Scientist: The surface our binder covers is a patch of strands and adjoining loops on a bacterial deoxyuridine 5'-triphosphate nucleotidohydrolase.

The target sequence is: MLKVKLQRLHPNALIPAYQSAGASGFDLCALESLEIAPKSVGLVRTGLALELEKGYEVQVRSRSGLALKHQIVVLNSPGTIDSDYRGELQVILMNLGDVPFSIKAGDRIAQGVLCRIFQADFALSTELEATQRGTKGFGSSGV

The starting minibinder is: GLAGFERLLERMEAAARDPEPRYHAVRQAVQVLRAMRRVLRDPEVAAAPGETPEDRRRLARFLRRLRVTLREAEALLARLQ

How do they meet?

Colleague: The binder's first three helices cover the target's hydrophobic Val41, Leu43, Leu75, Ile92 and Met94, with Lys39, Asn76 and Asp82 among the polar neighbors. All the structures and binding effects we discuss are computed predictions, not laboratory measurements.

Scientist: The first step is p.Gln31Asp, in the binder's second helix. What happens?

Colleague: Predicted affinity decreases. Gln31 hydrogen-bonds to the backbone of target Asn76 and Pro78, whereas the variant has no reliable placement. Aspartate is shorter and cannot donate hydrogen bonds, so it probably suits that loop poorly.

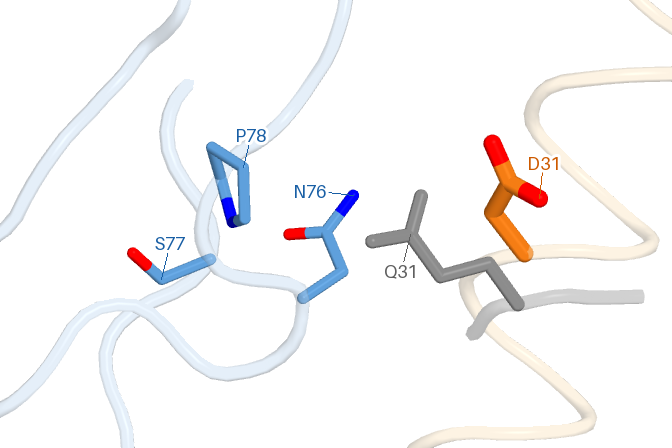
The p.Gln31Asp site beside target Asn76, Ser77 and Pro78, with the old side chain gray, the new one orange and target residues blue. Only one of the repeated predictions is pictured each time, with dashes for its possible hydrogen bonds; the discussion ignores those that don't recur across predictions.

Scientist: What about p.Arg27Gln in helix two, with p.Glu44Pro and p.Val45Pro in helix three?

Colleague: The modelled interface deteriorates, and the binding position becomes uncertain. Arg27 and Glu44 form salt bridges with target Asp82 and Lys39 respectively, while Val45 touches target Lys39 and Met94. Both charges disappear, and consecutive prolines may disrupt the helix.

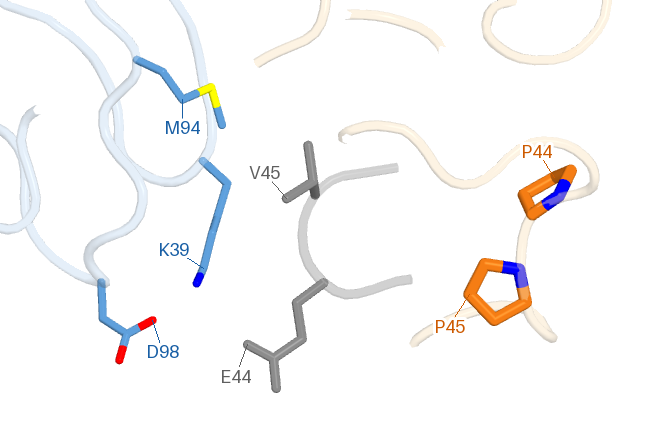
Substitutions p.Val45Pro and p.Glu44Pro, overlaid on the earlier pose near target Lys39, Met94 and Asp98.

Scientist: And p.Leu8Tyr in helix one, plus p.Arg22Phe in a loop?

Colleague: That pair is predicted to be very harmful, leaving no trustworthy pose. Leu8 rests against target Val41 and Ile92, where tyrosine's bulk and hydroxyl may fit badly. Arg22 has no stable target contact, but its replacement could matter too.

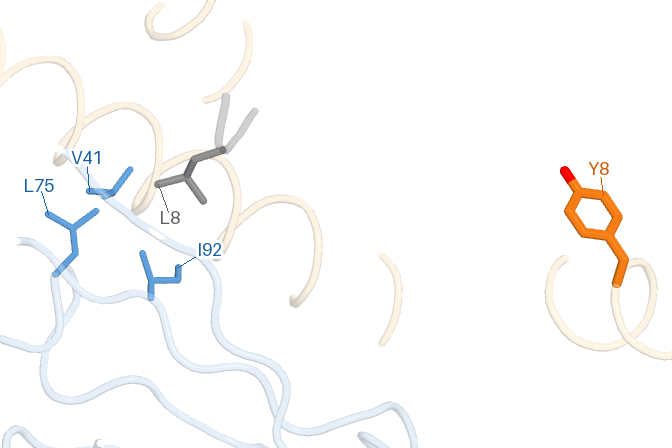
Substitution p.Leu8Tyr, overlaid on the earlier pose near target Val41, Leu75 and Ile92.

Scientist: How does p.Val45Ile fare alone?

Colleague: Predicted affinity increases, making this the current lead. The larger side chain keeps contact with target Met94 but leaves Lys39, and binder His24 gains a hydrogen bond to target Asp84. The benefit may come from a subtle repositioning rather than the added carbon itself.

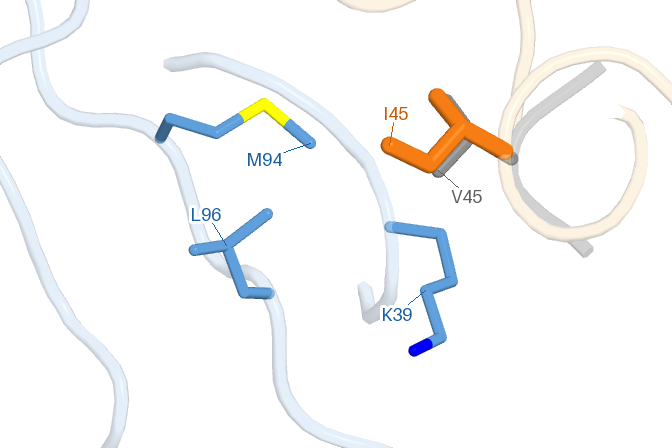
Substitution p.Val45Ile near target Lys39, Met94 and Leu96.

Scientist: Next come p.Gly4Ala in helix one, p.Pro49Asn in helix three and p.Glu51Lys in the following loop.

Colleague: The modelled interaction gets much stronger, and all three enter the current lead. Gly4 only grazes target Ser40 and Val41, whereas alanine's methyl settles against Val41. Asn49 hydrogen-bonds to the backbone of target Lys39, where proline has no steady contact, and binder Ala48 now touches that lysine. Position 51 stays off the interface.

These gains apparently outweigh losses elsewhere, including binder Leu8's contact with target Val41 and the new His24 hydrogen bond. No single substitution can take the credit.

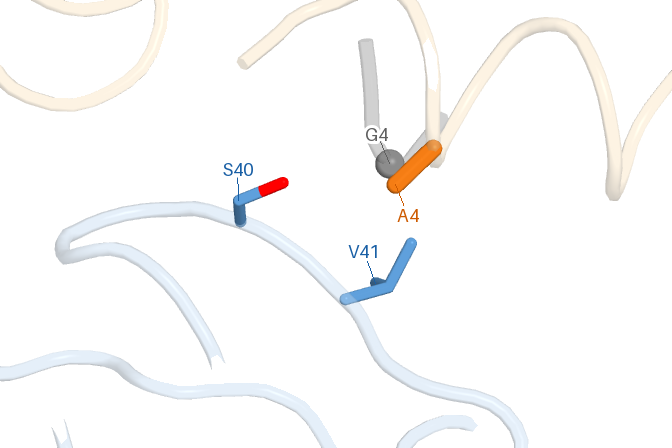
Substitution p.Gly4Ala beside target Ser40 and Val41.

Scientist: What follows from p.Gly1Lys, p.Ala4Leu and p.Gln31Leu?

Colleague: A large decrease in predicted affinity. Binder position 1 keeps its backbone hydrogen bond to target Ser40, and position 4 still meets target Val41. Leu31, however, merely brushes target Asn76 and cannot make glutamine's hydrogen bonds. That is the likeliest cause, though it is not isolated.

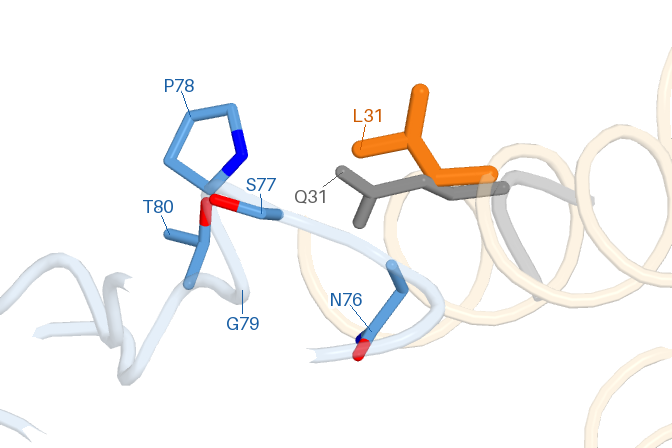
Substitution p.Gln31Leu beside target Asn76 through Thr80.

Scientist: Now take p.Arg7Glu, p.Val32Thr and p.Ile45Val.

Colleague: The modelled interface deteriorates sharply, with no dependable arrangement. In the lead, Arg7 has no lasting target contact, Ile45 meets target Lys39 and Met94, and Val32 lies against target Asn76 and Ile92. Threonine resembles valine in shape, but burying its hydroxyl there could be costly.

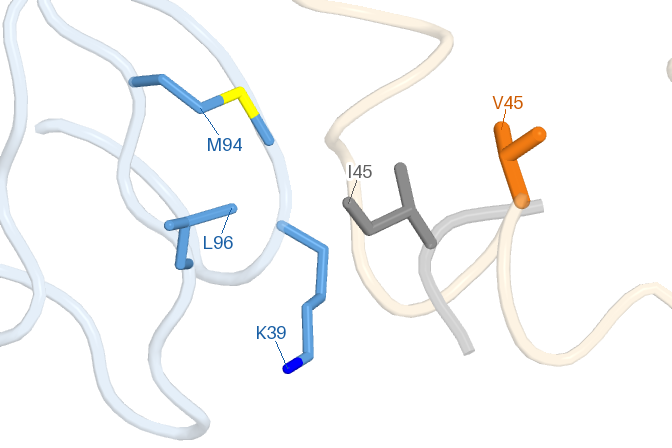
Substitution p.Ile45Val, overlaid on the earlier pose near target Lys39, Met94 and Leu96.

Scientist: And p.Leu8Phe with p.Ile45Thr?

Colleague: Together they are predicted to be harmful. Phe8 reaches beyond target Ile92 to Val41, Gly42 and Leu43, but binder Arg11 loses its contact with Leu43. The more polar Thr45 hardly reaches target Lys39 and Met94. Wider contact at one site does not guarantee a better interface.

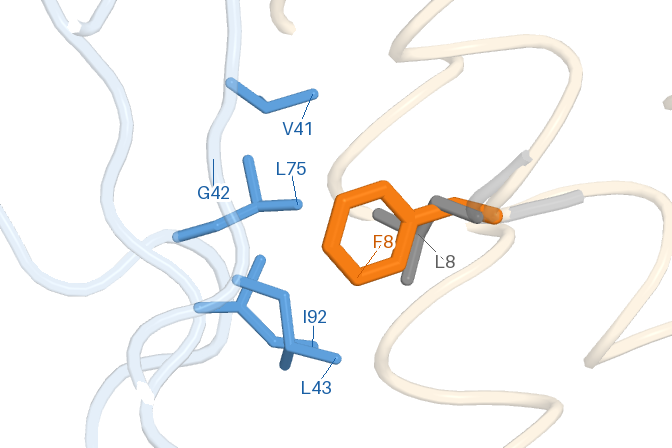
Substitution p.Leu8Phe among target Val41, Gly42, Leu43, Leu75 and Ile92.

Scientist: What do p.Gly1Ser, p.Ala48Leu and p.Asn49Gln do?

Colleague: The modelled interaction gets much weaker, and the pose is unresolved. Gly1 bonds through its backbone to target Ser40, while Ala48 and Asn49 both engage target Lys39. Lengthening those two side chains may crowd the lysine and misplace the hydrogen-bonding amide.

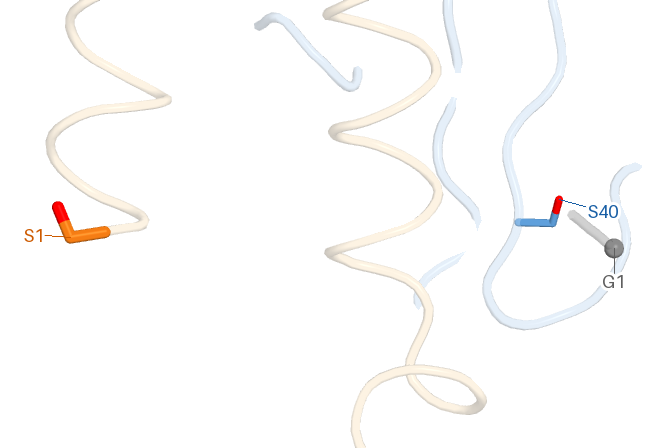
Substitution p.Gly1Ser, overlaid on the earlier pose beside target Ser40.

Scientist: Suppose we combine p.Ala4Glu and p.Glu44Met.

Colleague: That is predicted to be harmless, without a clear gain, so the lead stays. Glu4 still contacts target Val41. Met44 gives up the salt bridge to target Lys39 and scarcely touches it, but also removes a negative charge near target Asp98. Those effects may cancel.

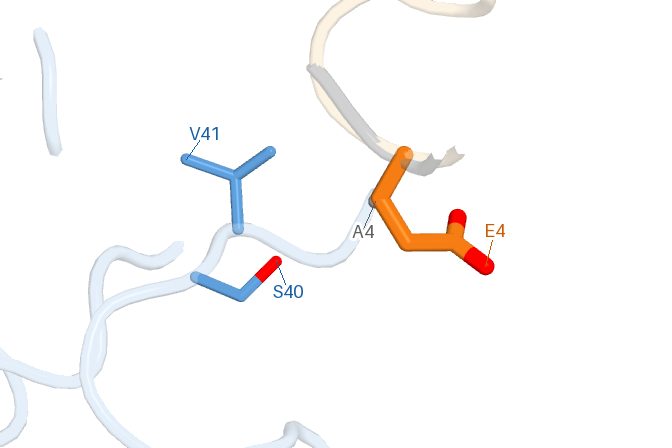
Substitution p.Ala4Glu beside target Ser40 and Val41.

Scientist: What about p.Ile45Val by itself?

Colleague: Predicted affinity is essentially unchanged, and the lead keeps isoleucine. Valine retains contact with target Met94 while losing Lys39. In this background, either branched hydrophobic side chain seems adequate.

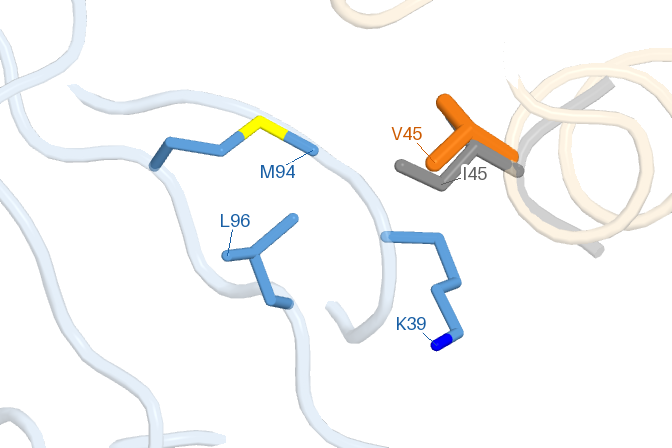
Substitution p.Ile45Val near target Lys39, Met94 and Leu96.

Scientist: The next step pairs p.Phe5Met, in helix one, with p.Val32Ile.

Colleague: Predicted affinity decreases steeply, and the binder has no convincing placement. Phe5 spans target Ser40, Val41 and Met94, and Val32 fits against target Asn76 and Ile92. Both replacements remain hydrophobic, which suggests that shape matters at one or both sites.

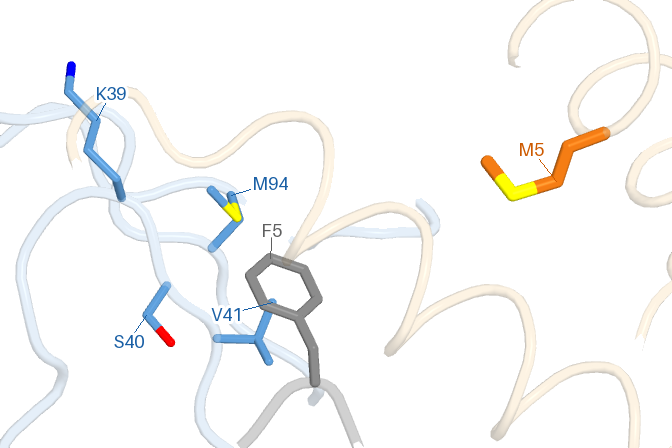
Substitution p.Phe5Met, overlaid on the earlier pose near target Lys39, Ser40, Val41 and Met94.

Scientist: How about p.Ala4Met, p.His24Gln and p.Glu44Arg?

Colleague: The modelled interface deteriorates greatly, and the new contacts cannot be read reliably. In the lead, Ala4 meets target Val41, His24 in helix two hydrogen-bonds to target Asp82, and Glu44 pairs with target Lys39. Arginine beside that lysine could turn attraction into repulsion, although the other substitutions may contribute.

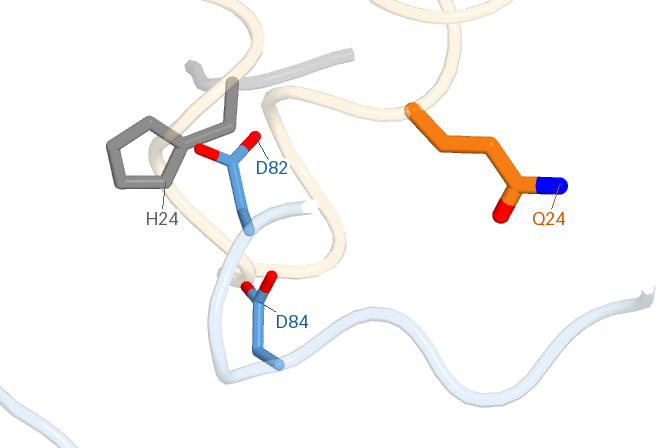
Substitution p.His24Gln, overlaid on the earlier pose near target Asp82 and Asp84.

Scientist: And p.Gln31Ile, p.Ile45Gln and p.Asn49Arg?

Colleague: This combination is predicted to be highly harmful, with the pose left in doubt. Isoleucine cannot reproduce Gln31's hydrogen bonds to the target loop. Position 45 turns polar beside target Met94, and position 49 trades the amide that bonds to target Lys39 for a like charge. Any of these could be responsible.

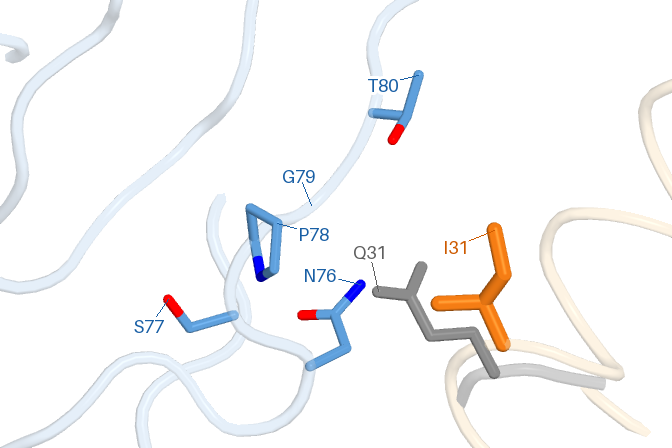
Substitution p.Gln31Ile, overlaid on the earlier pose beside target Asn76 through Thr80.

Scientist: What happens with p.Phe5Thr, p.Arg11Ile and p.His24Lys?

Colleague: The modelled interaction gets far weaker, and no credible pose emerges. Threonine is much smaller than the ring covering target Val41 and Met94. The other substitutions alter Arg11's contact with target Leu43 and His24's with target Asp82. Lysine might complement that aspartate, but it does not rescue the combination.

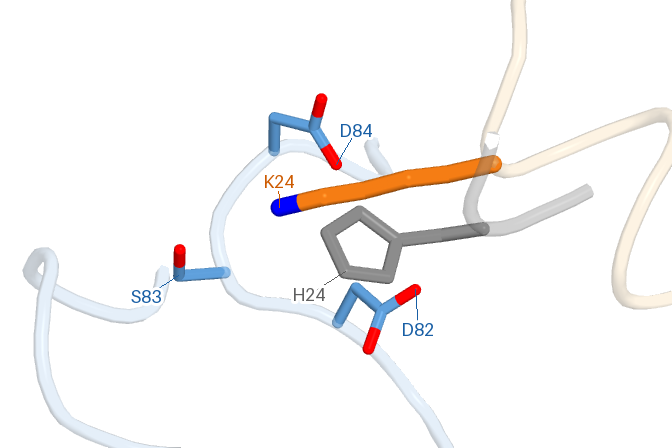
Substitution p.His24Lys near target Asp82, Ser83 and Asp84.

Scientist: Now consider p.Ile45Val with p.Arg67Glu, in helix four.

Colleague: The modelled interface improves, and both join the current lead. Val45 touches target Lys39 and Met94, as isoleucine does. Since that substitution alone is neutral, p.Arg67Glu is the probable source of the gain. Neither residue at position 67 steadily touches the target, so the contacts do not explain it.

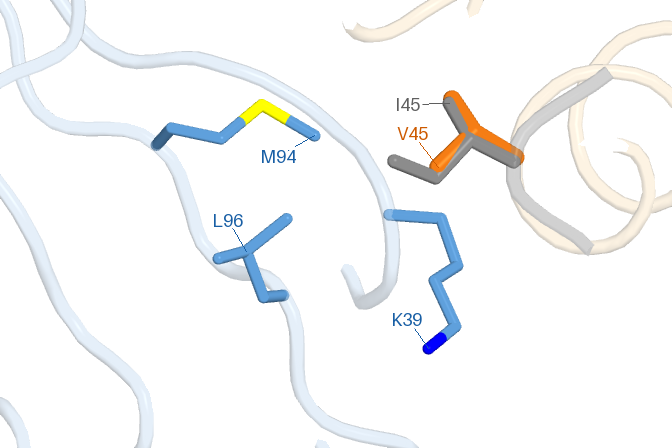
Substitution p.Ile45Val near target Lys39, Met94 and Leu96.

Scientist: What of p.Val32Ala and p.Ala35Ile, both in helix two, with p.Val45Ile?

Colleague: Predicted affinity decreases substantially. Ala32 leaves target Asn76 and barely reaches Ile92, while Ile35 extends from target Leu75 to Asn76. Ile45 keeps only target Met94. Binder Gln31 loses its hydrogen bond to target Pro78, and binder Val39 loses target Leu75. Redistributing bulk along helix two probably unseats it.

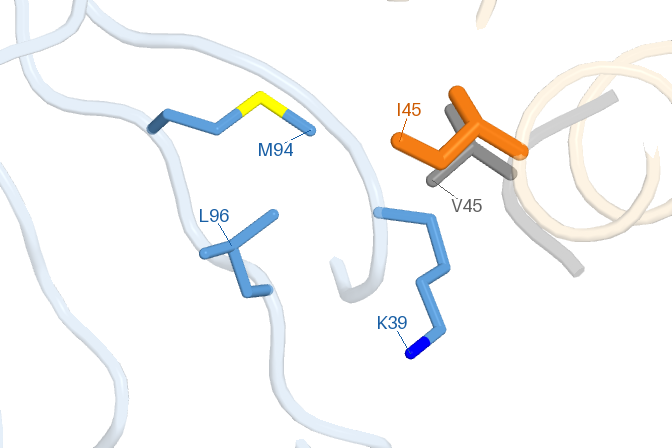
Substitution p.Val45Ile near target Lys39, Met94 and Leu96.

Scientist: And p.Phe5Met on its own?

Colleague: The modelled interaction gets weaker, so phenylalanine stays. Methionine still meets target Val41 and Met94 but loses Ser40. A broad, rigid ring appears to cover this patch better than a flexible chain.

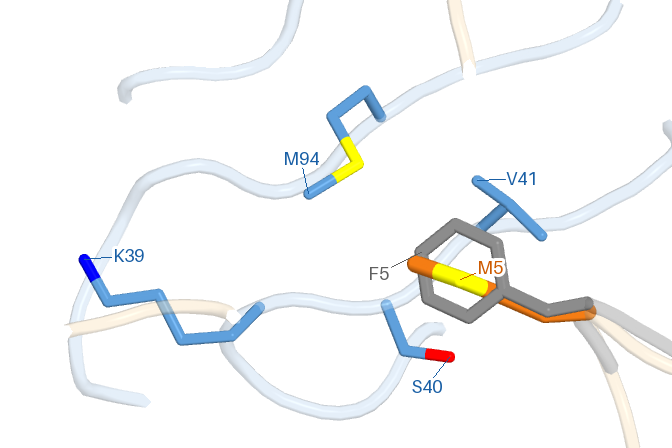
Substitution p.Phe5Met near target Lys39, Ser40, Val41 and Met94.

Scientist: Which design comes out best overall?

Colleague: The one carrying p.Gly4Ala, p.Pro49Asn, p.Glu51Lys and p.Arg67Glu, with position 45 back at valine. Its interface is confidently modelled, and its predicted affinity is far above that of the start.

Its sequence is: GLAAFERLLERMEAAARDPEPRYHAVRQAVQVLRAMRRVLRDPEVAAANGKTPEDRRRLARFLRRLEVTLREAEALLARLQ

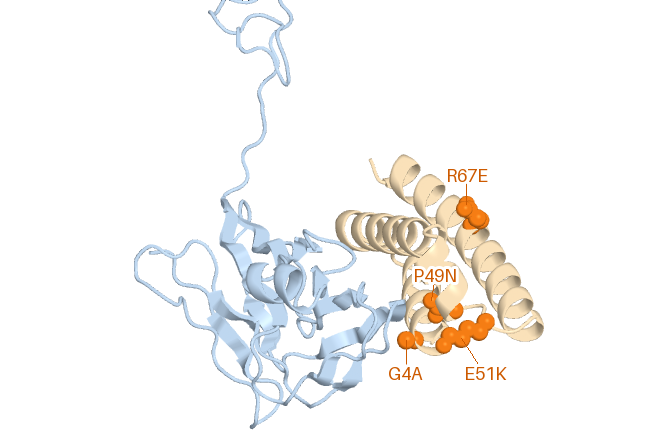
The whole final complex, with the target pale blue, the binder pale orange and side chains that differ from the start as orange spheres.

Scientist: So what does this target want from a binder?

Colleague: The predictions favor closely fitted hydrophobic side chains: Phe5 over target Val41 and Met94, Leu8 and Val32 against target Ile92, Ala35 and Val39 against target Leu75, and valine or isoleucine at position 45 beside target Met94. They also favor amides that reach the target's backbone, with Gln31 at Asn76 and Pro78, and Asn49 at Lys39. Small Ala4 and Ala48 fill out the binder's contact edge, although position 4 can also accommodate glutamate.

The clearest things to avoid are aspartate in place of Gln31 and methionine in place of Phe5, each predicted to be harmful alone. Combined substitutions suggest further caution about hydrophobic residues at binder position 31, resizing positions 8, 32 and 35, polar residues at 32 or 45, prolines at 44 and 45, and positive charge facing target Lys39.